How do you grip a surface that offers mostly nonpolar side chains and bare backbone, with few charges to pair with? That is the problem at this site on the molybdopterin synthase sulfur carrier subunit from Acidobacteriota, where strands and loops lie beside a tail ending in two glycines. All structures and binding effects described here are computed rather than measured.

Target sequence: MTAKILTFSCQGDTTILEYDPATADMDEVNRVVAEYEAKTGAQPFDVATGERIEKITREQNEVLMVHPIAGG

The binder is an antibody Fv, starting from: VH: QVQLVQSGAEVKKPGSSVKVSCKASGYTFVFYYINWVRQAPGQGLEYLGIIDLLQDEINYNEKFKGRVTITADKSTSTAYMELSSLRSEDTAVYYCARINEPYVPRSEYESVWGQGTMVTVSS VL: DVVMTQSPLSLPVTLGQPASISCRSSQSLVDEIFGTLLYWFQQRPGQSPRRLIYQVSNRDSGVPDRFSGSGSGTDFTLKISRVEAEDVGVYYCMQGSYLPITFGQGTKLEIK

Predicted complex (target, then binder):
């Protein structure tokens, strides 16, 4: 089973990371997400619930990184 | 099927306000931006603003600052645009549109425009 | 604001012949993370606009392959390889890289 970290913005989506939630190193998954947050300002949301999350757990199947409304 | 259905045409006097509704169906409302765009008769497209329904963020075109208010009711999947202090130059067709592809499977990346709402401002 | 300039503004074309519409932005539309947010819309007479091309060169679902987009940075092109009667309308480019979103002036495509 594959979980995904995707981007969400007015610019479209991309897959940032795919992993097996049963076996993955979740500290590494959260490090990748935190690094993306720091670089872009995007924040993680649980696709199933539509809610912002602070930490990704093995219970998420899809996480969406949602960017602020961008302006140049 | 993905749809944006707008409220009906309006005839308004200068100085009044108009509020146009945009009912979304066929998709998860909060996962897409809603844009508001207008088109005066015989003219091109002009951007009014955008609402991010997931993060509750709004950006307005500065040209309309203070006159445009964009809101939404998530429980009814409906977005609204209100334009105040109407002038004859505001006579236009007003569209809501899902233009951006913020995320979800590619089969849901099609843009969708409402049918348009004609607002006529005349004395 | 980013100014989007289309040319030509009026484009008479013979059925079956190619057409090309140019769009230039006043500044680069390249975003290091999200790519280049340049879009093309078609508005047929009496209809709402519809998107043809997103992110420079990707066709929307249901858009015929005779439509193609290209370009980079500040210079972009929409091409129709073989114009059909149903292609009559006004074509707009749009940039989504900067807020406010801005459109080109439109190119009216007509069959001569």
């Amino acid at each position: 089973m594959t979980a995904k970290i995707l981007t969400f913005s007015c610019q479209g989506d991309t897959t940032i990371l795919e992993y097996d939630p049963a076996t993955a190193d979740m500290d590494e998954v959260n490090r990748v997400v935190a690094e993306y947050e720091a670089k872009t300002g995007a924040q993680p949301f649980d696709v199933a619930t539509g809610e912002r999350i602070e930490k990704i757990t093995r219970e998420q199947n899809e996480v969406l990184m949602v960017h602020p409304i961008a302006g140049g | 099927q993905v749809q944006l259905v707008q409220s009906g045409a309006e005839v308004k006097k200068p100085g009044s306000s108009v509020k146009v509704s945009c009912k979304a169906s066929g998709y998860t409302f909060v996962f897409y931006y809603i844009n508001w765009v207008r088109q005066a008769p015989g003219q091109g497209l002009e951007y009014l603003g955008i609402i991010d329904l997931l993060q509750d963020e709004i950006n307005y075109n500065e040209k309309f600052k203070g006159r445009v208010t964009i809101t939404a009711d998530k429980s009814t999947s409906t977005a609204y645009m209100e334009l105040s202090s109407l002038r004859s130059e505001d006579t236009a067709v007003y569209y809501c549109a899902r233009i951006n592809e913020p995320y979800v499977p590619r089969s849901e990346y099609e843009s969708v425009w409402g049918q348009g709402t004609m607002v006529t401002v005349s004395s | 604001d980013v100014v989007m300039t289309q040319s030509p503004l009026s484009l008479p074309v013979t059925l079956g012949q190619p057409a090309s519409i140019s769009c230039r932005s006043s500044q680069s539309l390249v975003d290091e993370i999200f790519g280049t947010l340049l879009y093309w819309f078609q508005q047929r007479p009496g209809q709402s606009p519809r998107r043809l091309i997103y992110q420079v060169s990707n066709r929307d679902s249901g858009v015929p392959d005779r439509f193609s987009g290209s370009g980079s940075g500040t210079d972009f092109t929409l091409k129709i390889s073989r114009v059909e009667a149903e292609d009559v309308g006004v074509y707009y480019c749009m940039q989504g890289s900067y807020l406010p979103i801005t459109f080109g002036q439109g190119t009216k495509l007509e069959i001569k």

Numbering is sequential along each chain, with no antibody scheme applied. Binder residues are marked VH or VL, and unmarked residues belong to the target. Each variant is compared with the working design, meaning the best one so far.

## Variant 1

VH Gln55Val + VH Glu101Gln leaves predicted affinity about the same. The pair makes a CDR-H2 position nonpolar and removes a charge from CDR-H3. Neither the starting design nor this variant settles into a reliable pose, so there are no contacts to interpret, and the start remains the working design.

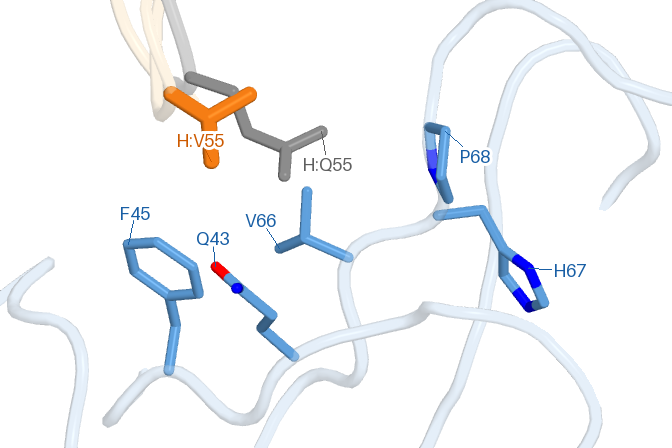
VH Gln55Val, with the old side chain in gray, the new one in orange, and target residues Gln43, Phe45, Val66, His67 and Pro68 in blue. Dashes in these pictures mark polar contacts in a single prediction; the description keeps to bonds found in a majority of the models.

## Variant 2

The calculation disfavors VH Tyr33Thr + VH Glu101Ser. Small hydroxyl side chains replace a CDR-H1 ring and a CDR-H3 acid. With the binding mode uncertain before and after, the loss has no structural explanation.

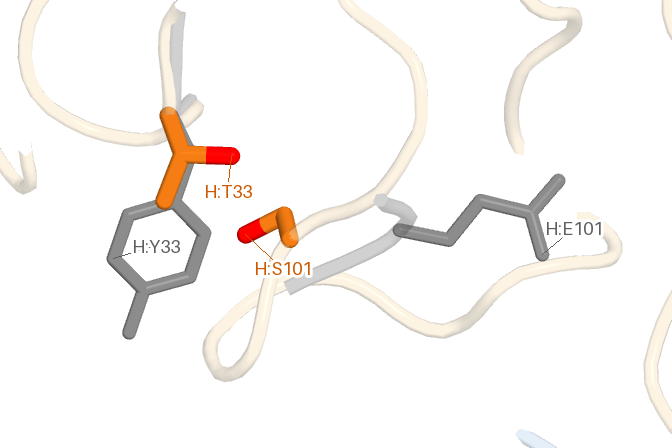
VH Tyr33Thr + VH Glu101Ser, with the old binder laid onto the new pose and no target residue near enough to draw.

## Variant 3

With VH Ile50Pro + VL Asp31Leu, predicted affinity falls. Proline could strain the backbone at the start of CDR-H2, and leucine removes a charge from CDR-L1, but without a trustworthy pose either cause is a guess.

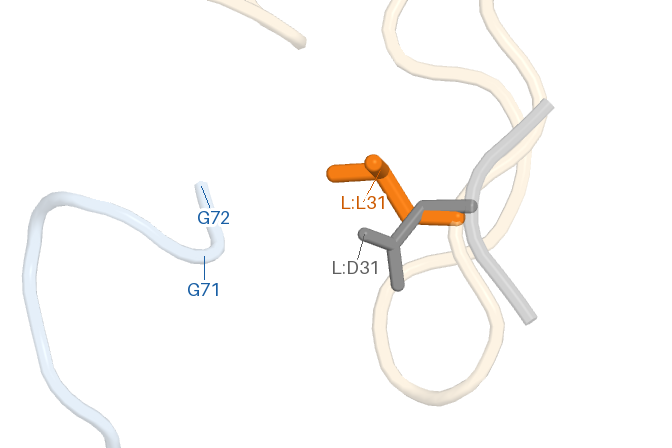
VL Asp31Leu beside Gly71 and Gly72, with the old binder overlaid on the new pose.

## Variant 4

VH Glu57Ile + VL Ile33Ser is computed to be unfavorable. CDR-H2 gains a branched hydrophobic side chain while CDR-L1 loses one. The placement on the target is still undefined, and this pair alone cannot show which mutation matters.

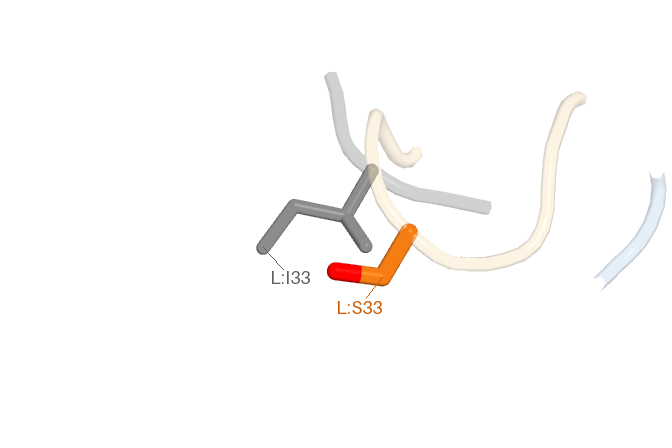
VL Ile33Ser, with the old binder superposed on the new pose and no target residue within drawing range.

## Variant 5

On its own, VH Glu57Ile is computed to be roughly neutral and is not kept. The isoleucine finds no consistent partner on the target. By inference, the previous loss owes more to VL Ile33Ser, at least in that combination.

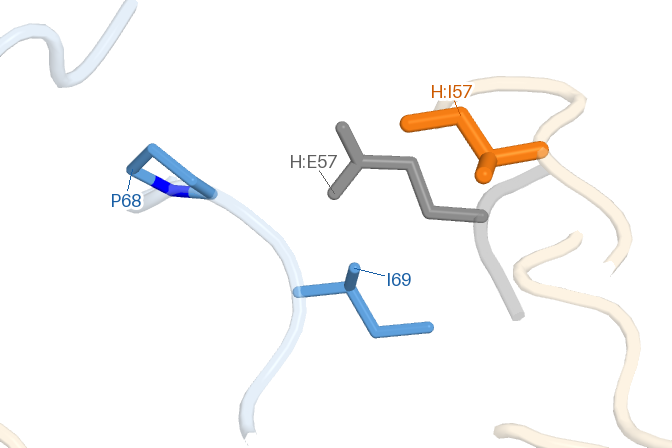
VH Glu57Ile, shown with Pro68 and Ile69.

## Variant 6

Predicted affinity hardly moves with VH Asn100Leu + VH Pro102Leu. Two leucines make CDR-H3 greasier and lift a proline's backbone restraint, yet no dependable binding mode emerges. The working design is still the start.

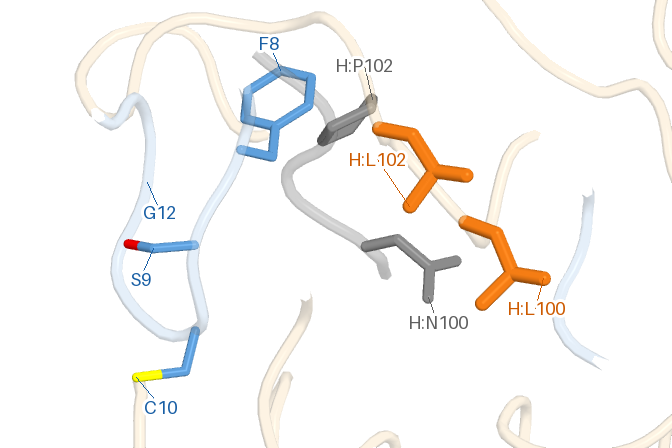
VH Asn100Leu + VH Pro102Leu, shown with Phe8, Ser9, Cys10 and Gly12.

## Variant 7

VH Thr28Arg is favored by the calculation and enters the working design. There is now an interpretable pose, in which this CDR-H1 arginine hydrogen-bonds to the backbone of Val47 and Ala48. Arginine reaches much farther than threonine, and its donors can use backbone carbonyls without needing an acidic side chain. That plausibly helps locate the antibody on a largely uncharged site.

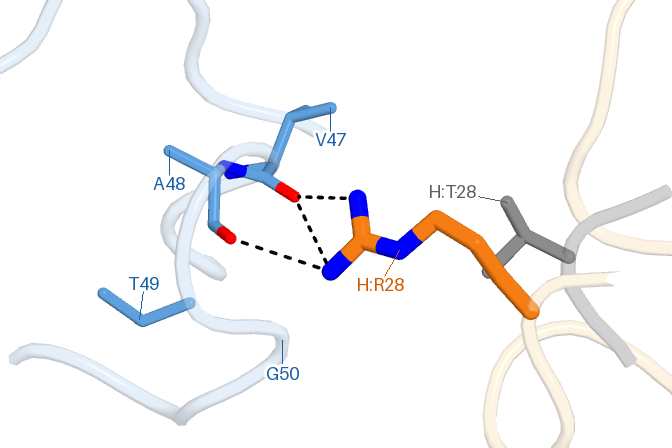
VH Thr28Arg beside Val47, Ala48, Thr49 and Gly50.

## Variant 8

Predicted affinity rises with VL Phe34His + VL Tyr98Asp, and both are carried forward. In CDR-L1, the phenylalanine rests against His67, whereas the histidine hydrogen-bonds to the Pro68 backbone and lies against Ile69 and Ala70. In CDR-L3, VL position 98 only grazes Gly71 with either residue, and VL Leu99 loses its contact with Ala70.

A ring that can both pack and hydrogen-bond suits the tail's exposed backbone. Histidine is therefore the likelier contributor, although the two mutations are not tested separately.

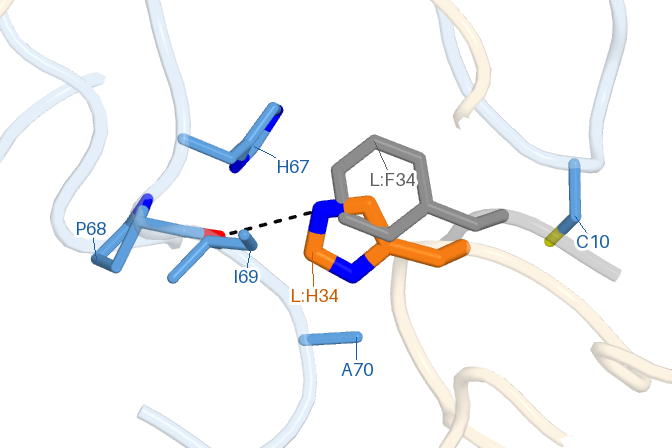
VL Phe34His with Cys10 and target residues His67 through Ala70.

## Variant 9

VH Arg28Val + VH Phe31Leu is computed to be strongly unfavorable. In the working design, the arginine bonds to the backbone of Val47 and Ala48, while the phenylalanine covers Val47 and Gly50. The variant no longer holds a reliable pose. Valine has no side-chain donors and leucine no flat face, so CDR-H1 may be losing two neighboring holds at once.

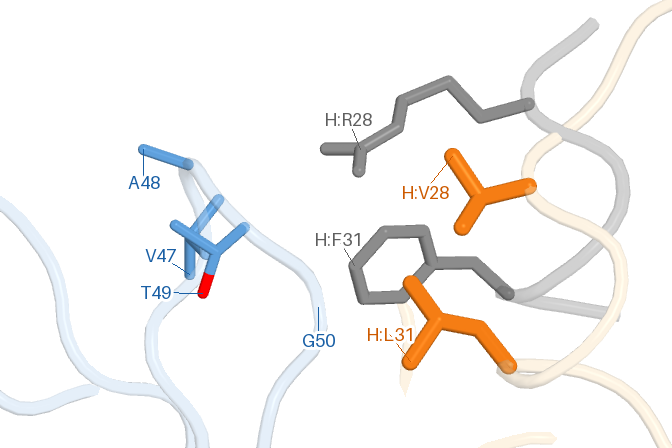
VH Arg28Val + VH Phe31Leu, shown with Val47 through Gly50.

## Variant 10

VH Leu54His + VH Pro105Leu lowers predicted affinity. The CDR-H2 leucine sits against Phe45, Gly50 and Val66, and histidine keeps Phe45 and Val66 but gives up Gly50. In CDR-H3, the proline's packing against Phe8 gives way to a leucine that merely brushes Asp13. VH Gln55 also loses Val66. Thinner nonpolar packing in both loops is a reasonable explanation.

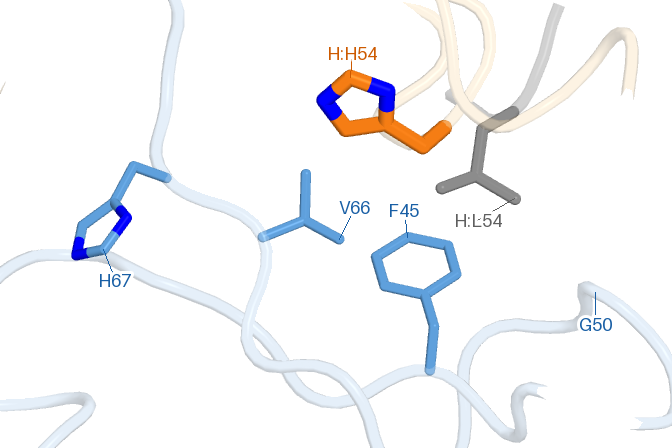
VH Leu54His among Phe45, Gly50, Val66 and His67.

## Variant 11

Predicted affinity falls sharply with VH Phe31Arg + VL Gly35Asp. The original ring lies on Val47 and Gly50, and the CDR-L1 glycine just reaches Cys10. After the mutations, the pose becomes uncertain. Each puts a charge where the old contacts offer no countercharge, so either could carry a desolvation cost.

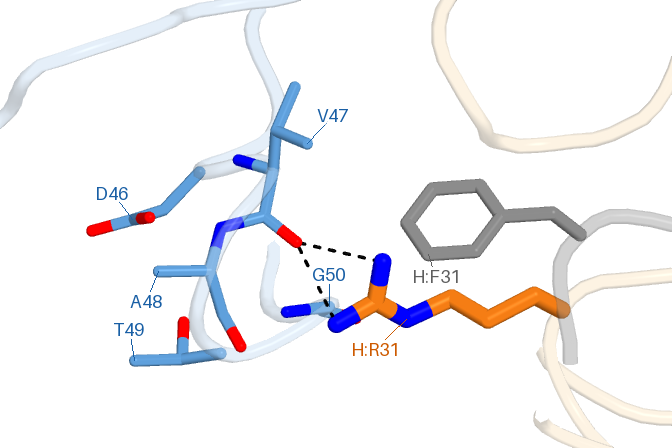
VH Phe31Arg with target residues Asp46 through Gly50.

## Variant 12

VH Tyr33Pro + VL Leu99His is computed to be favorable, and the working design takes both. The tyrosine's contact with Ile69 disappears, with proline making no steady contact of its own, and the histidine touches Gly71 more lightly than leucine does. However, VH Asp52, VH Gln55 and VH Glu57 all gain contact with Ile69.

Removing the bulky ring may let CDR-H2 close around that side chain. The gain could thus be indirect, though it cannot be assigned to either mutation.

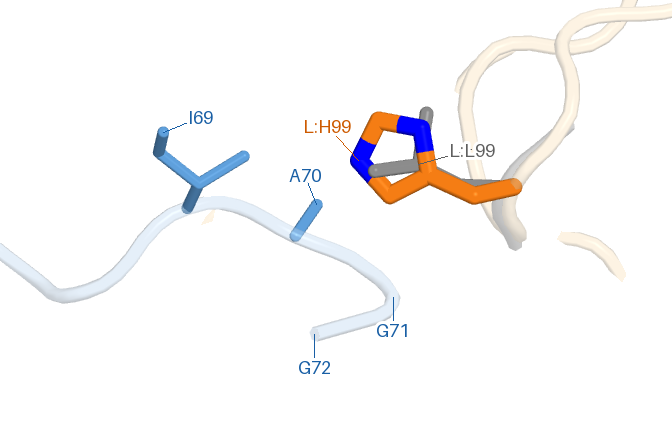
VL Leu99His beside Ile69, Ala70, Gly71 and Gly72.

## Variant 13

The calculation strongly disfavors VH Val104Ile + VL Glu32Met. In CDR-H3, isoleucine keeps valine's glancing contact with Phe8 and adds one with Leu64. VL position 32 skims Cys10 either way. Elsewhere, VH Gln55 and VH Glu57 let go of Ile69, which suggests a shifted fit, but the local contacts do not explain so large a loss.

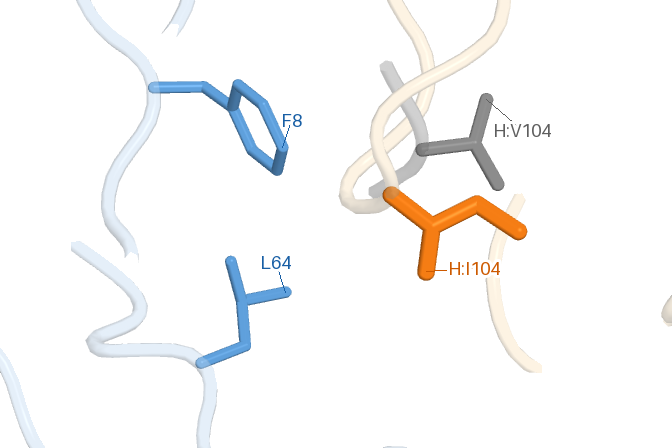
VH Val104Ile next to Phe8 and Leu64.

## Variant 14

With VH Gln55Arg + VL Asp31His, predicted affinity falls. The glutamine touches Val66 and Ile69 and hydrogen-bonds to the His67 backbone. Arginine instead bonds to Gln43 and the Val66 backbone, spreading over Gln43, Phe45, Val66, His67 and Pro68. The histidine turns a faint contact with Ala70 into packing.

VH Ile50 gains Ile69 as VH Glu57 loses it, VH Asn59 reaches Gly72, and the backbone bond with Gly71 moves from VL Ser97 to VL Gly96. The added contacts do not account for the result. Burying a charge or shifting the tail's pairing may cost more than they return.

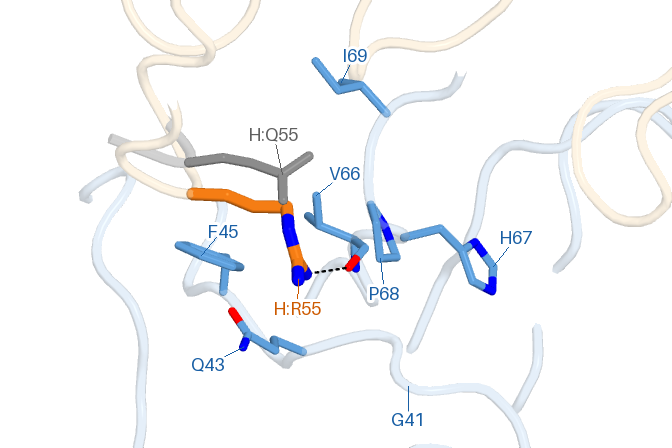
VH Gln55Arg with Gly41, Gln43, Phe45 and Val66 through Ile69.

## Variant 15

VH Phe31Asn + VH Arg106Lys brings a large drop in predicted affinity. The phenylalanine covers Val47 and Gly50, while the CDR-H3 arginine bonds to the Ser9 backbone, lies against Asp13 and bonds to it through its own backbone. Neither replacement keeps a steady contact. VH Arg28 also loses its bonds to Val47 and Ala48, and VH Leu54 loses Gly50.

New tail contacts from VH Tyr47 and VH Ile50 evidently fail to compensate. Lysine preserves the charge but lacks arginine's flat array of donors, though its share of the loss is unknown.

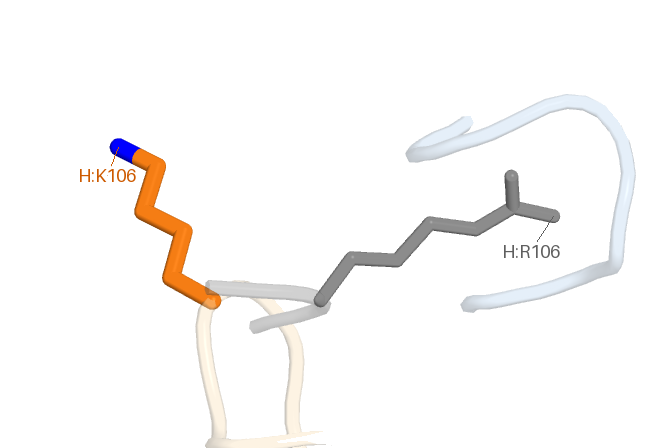
VH Arg106Lys, with the old binder laid onto the new pose and no target residue close enough to show.

## Variant 16

The calculation favors VH Pro33Leu + VH Asn59Tyr, and both mutations are kept. Neither old residue engages the target consistently. Now the CDR-H1 leucine meets Ile69, and the CDR-H2 tyrosine lies against Ile69 and Gly72, while VH Asp52, VH Gln55 and VH Glu57 give up Ile69.

In effect, Ile69 exchanges polar and charged neighbors for aliphatic and aromatic ones. That better chemical match probably explains the benefit of the pair.

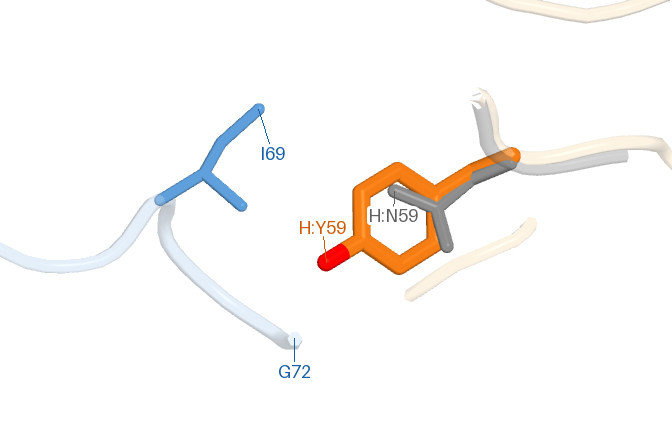
VH Asn59Tyr beside Ile69 and Gly72.

## Variant 17

VH Arg28Leu + VL Gln55Val is computed to be highly unfavorable. At this stage the arginine only brushes Val47, and the CDR-L2 glutamine only brushes Cys10. Both replacements lose even that. In addition, VH Phe31 loses Gly50 and VL Ile33 loses its backbone bond with Cys10, although VH Arg106 gains contact with Cys10. One or both of these lightly touching residues may help position their neighbors.

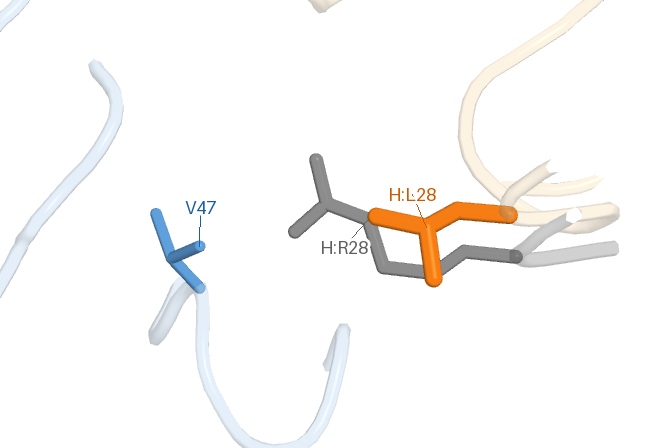
VH Arg28Leu, shown with Val47.

## Variant 18

Predicted affinity falls steeply with VL Gly35Tyr. Where glycine scarcely reaches Cys10, tyrosine presses against it and hydrogen-bonds to its backbone. Meanwhile, the backbone bond between VL Ile33 and Cys10 disappears, as do the VH Gln55 bond to His67 and the VH Tyr59 contact with Gly72. The ring may wedge the partners apart, or CDR-L1 may need glycine's backbone freedom.

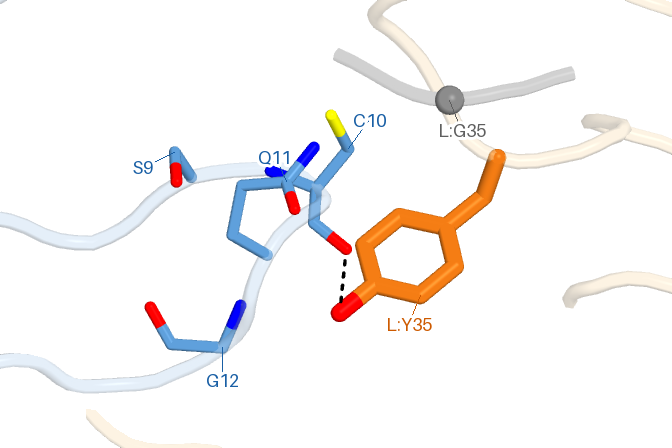
VL Gly35Tyr with Ser9, Cys10, Gln11 and Gly12.

## The resulting design

The best design overall is variant 16, which has a confidently modelled interface and is predicted to bind far better than the start. Relative to the start, it carries VH Thr28Arg + VH Tyr33Leu + VH Asn59Tyr and VL Phe34His + VL Tyr98Asp + VL Leu99His.

Final sequence: VH: QVQLVQSGAEVKKPGSSVKVSCKASGYRFVFYLINWVRQAPGQGLEYLGIIDLLQDEIYYNEKFKGRVTITADKSTSTAYMELSSLRSEDTAVYYCARINEPYVPRSEYESVWGQGTMVTVSS VL: DVVMTQSPLSLPVTLGQPASISCRSSQSLVDEIHGTLLYWFQQRPGQSPRRLIYQVSNRDSGVPDRFSGSGSGTDFTLKISRVEAEDVGVYYCMQGSDHPITFGQGTKLEIK

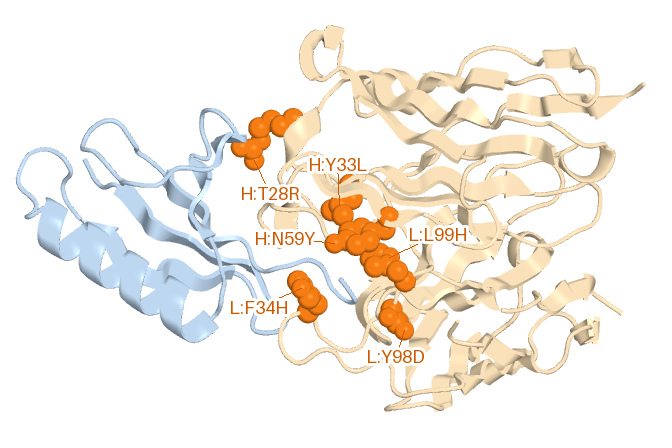
The whole final complex, with the target in pale blue, the binder in pale orange and side chains that differ from the start as orange spheres.

## What this target wants

The predictions favor nonpolar cover over the strands. Aromatic VH Phe31 lies on Val47 and Gly50, VH Leu54 on Phe45, Gly50 and Val66, VH Tyr103 on Val66, and compact VH Pro105 on Phe8. Every variant replacing VH Phe31 fares far worse, though each carries a second mutation. On the tail, the favored partners for Ile69 are an aliphatic residue at VH 33 and an aromatic one at VH 59.

For polar contacts, the predictions mainly favor bonds to the target's backbone: VH Gln55 to His67, VH Arg106 to Ser9, VL His34 to Pro68 and, in the final model, VL His99 to Ala70. VL Ile33 and VL Ser97 pair backbone to backbone with Cys10 and Gly71, respectively. Arginine at VH 28 is favored as a single mutation, even though its hydrogen bonds do not persist in the final model.

The calculations argue against bulk at VL Gly35 and, on the evidence of paired mutations, against polar or charged replacements at VH 31 and VH 54 and aliphatic ones at VH 28. They also disfavor variants that add local contacts while displacing established hydrogen bonds to Cys10, His67 or Gly71, so check the whole interface whenever a new side chain seems to fit well.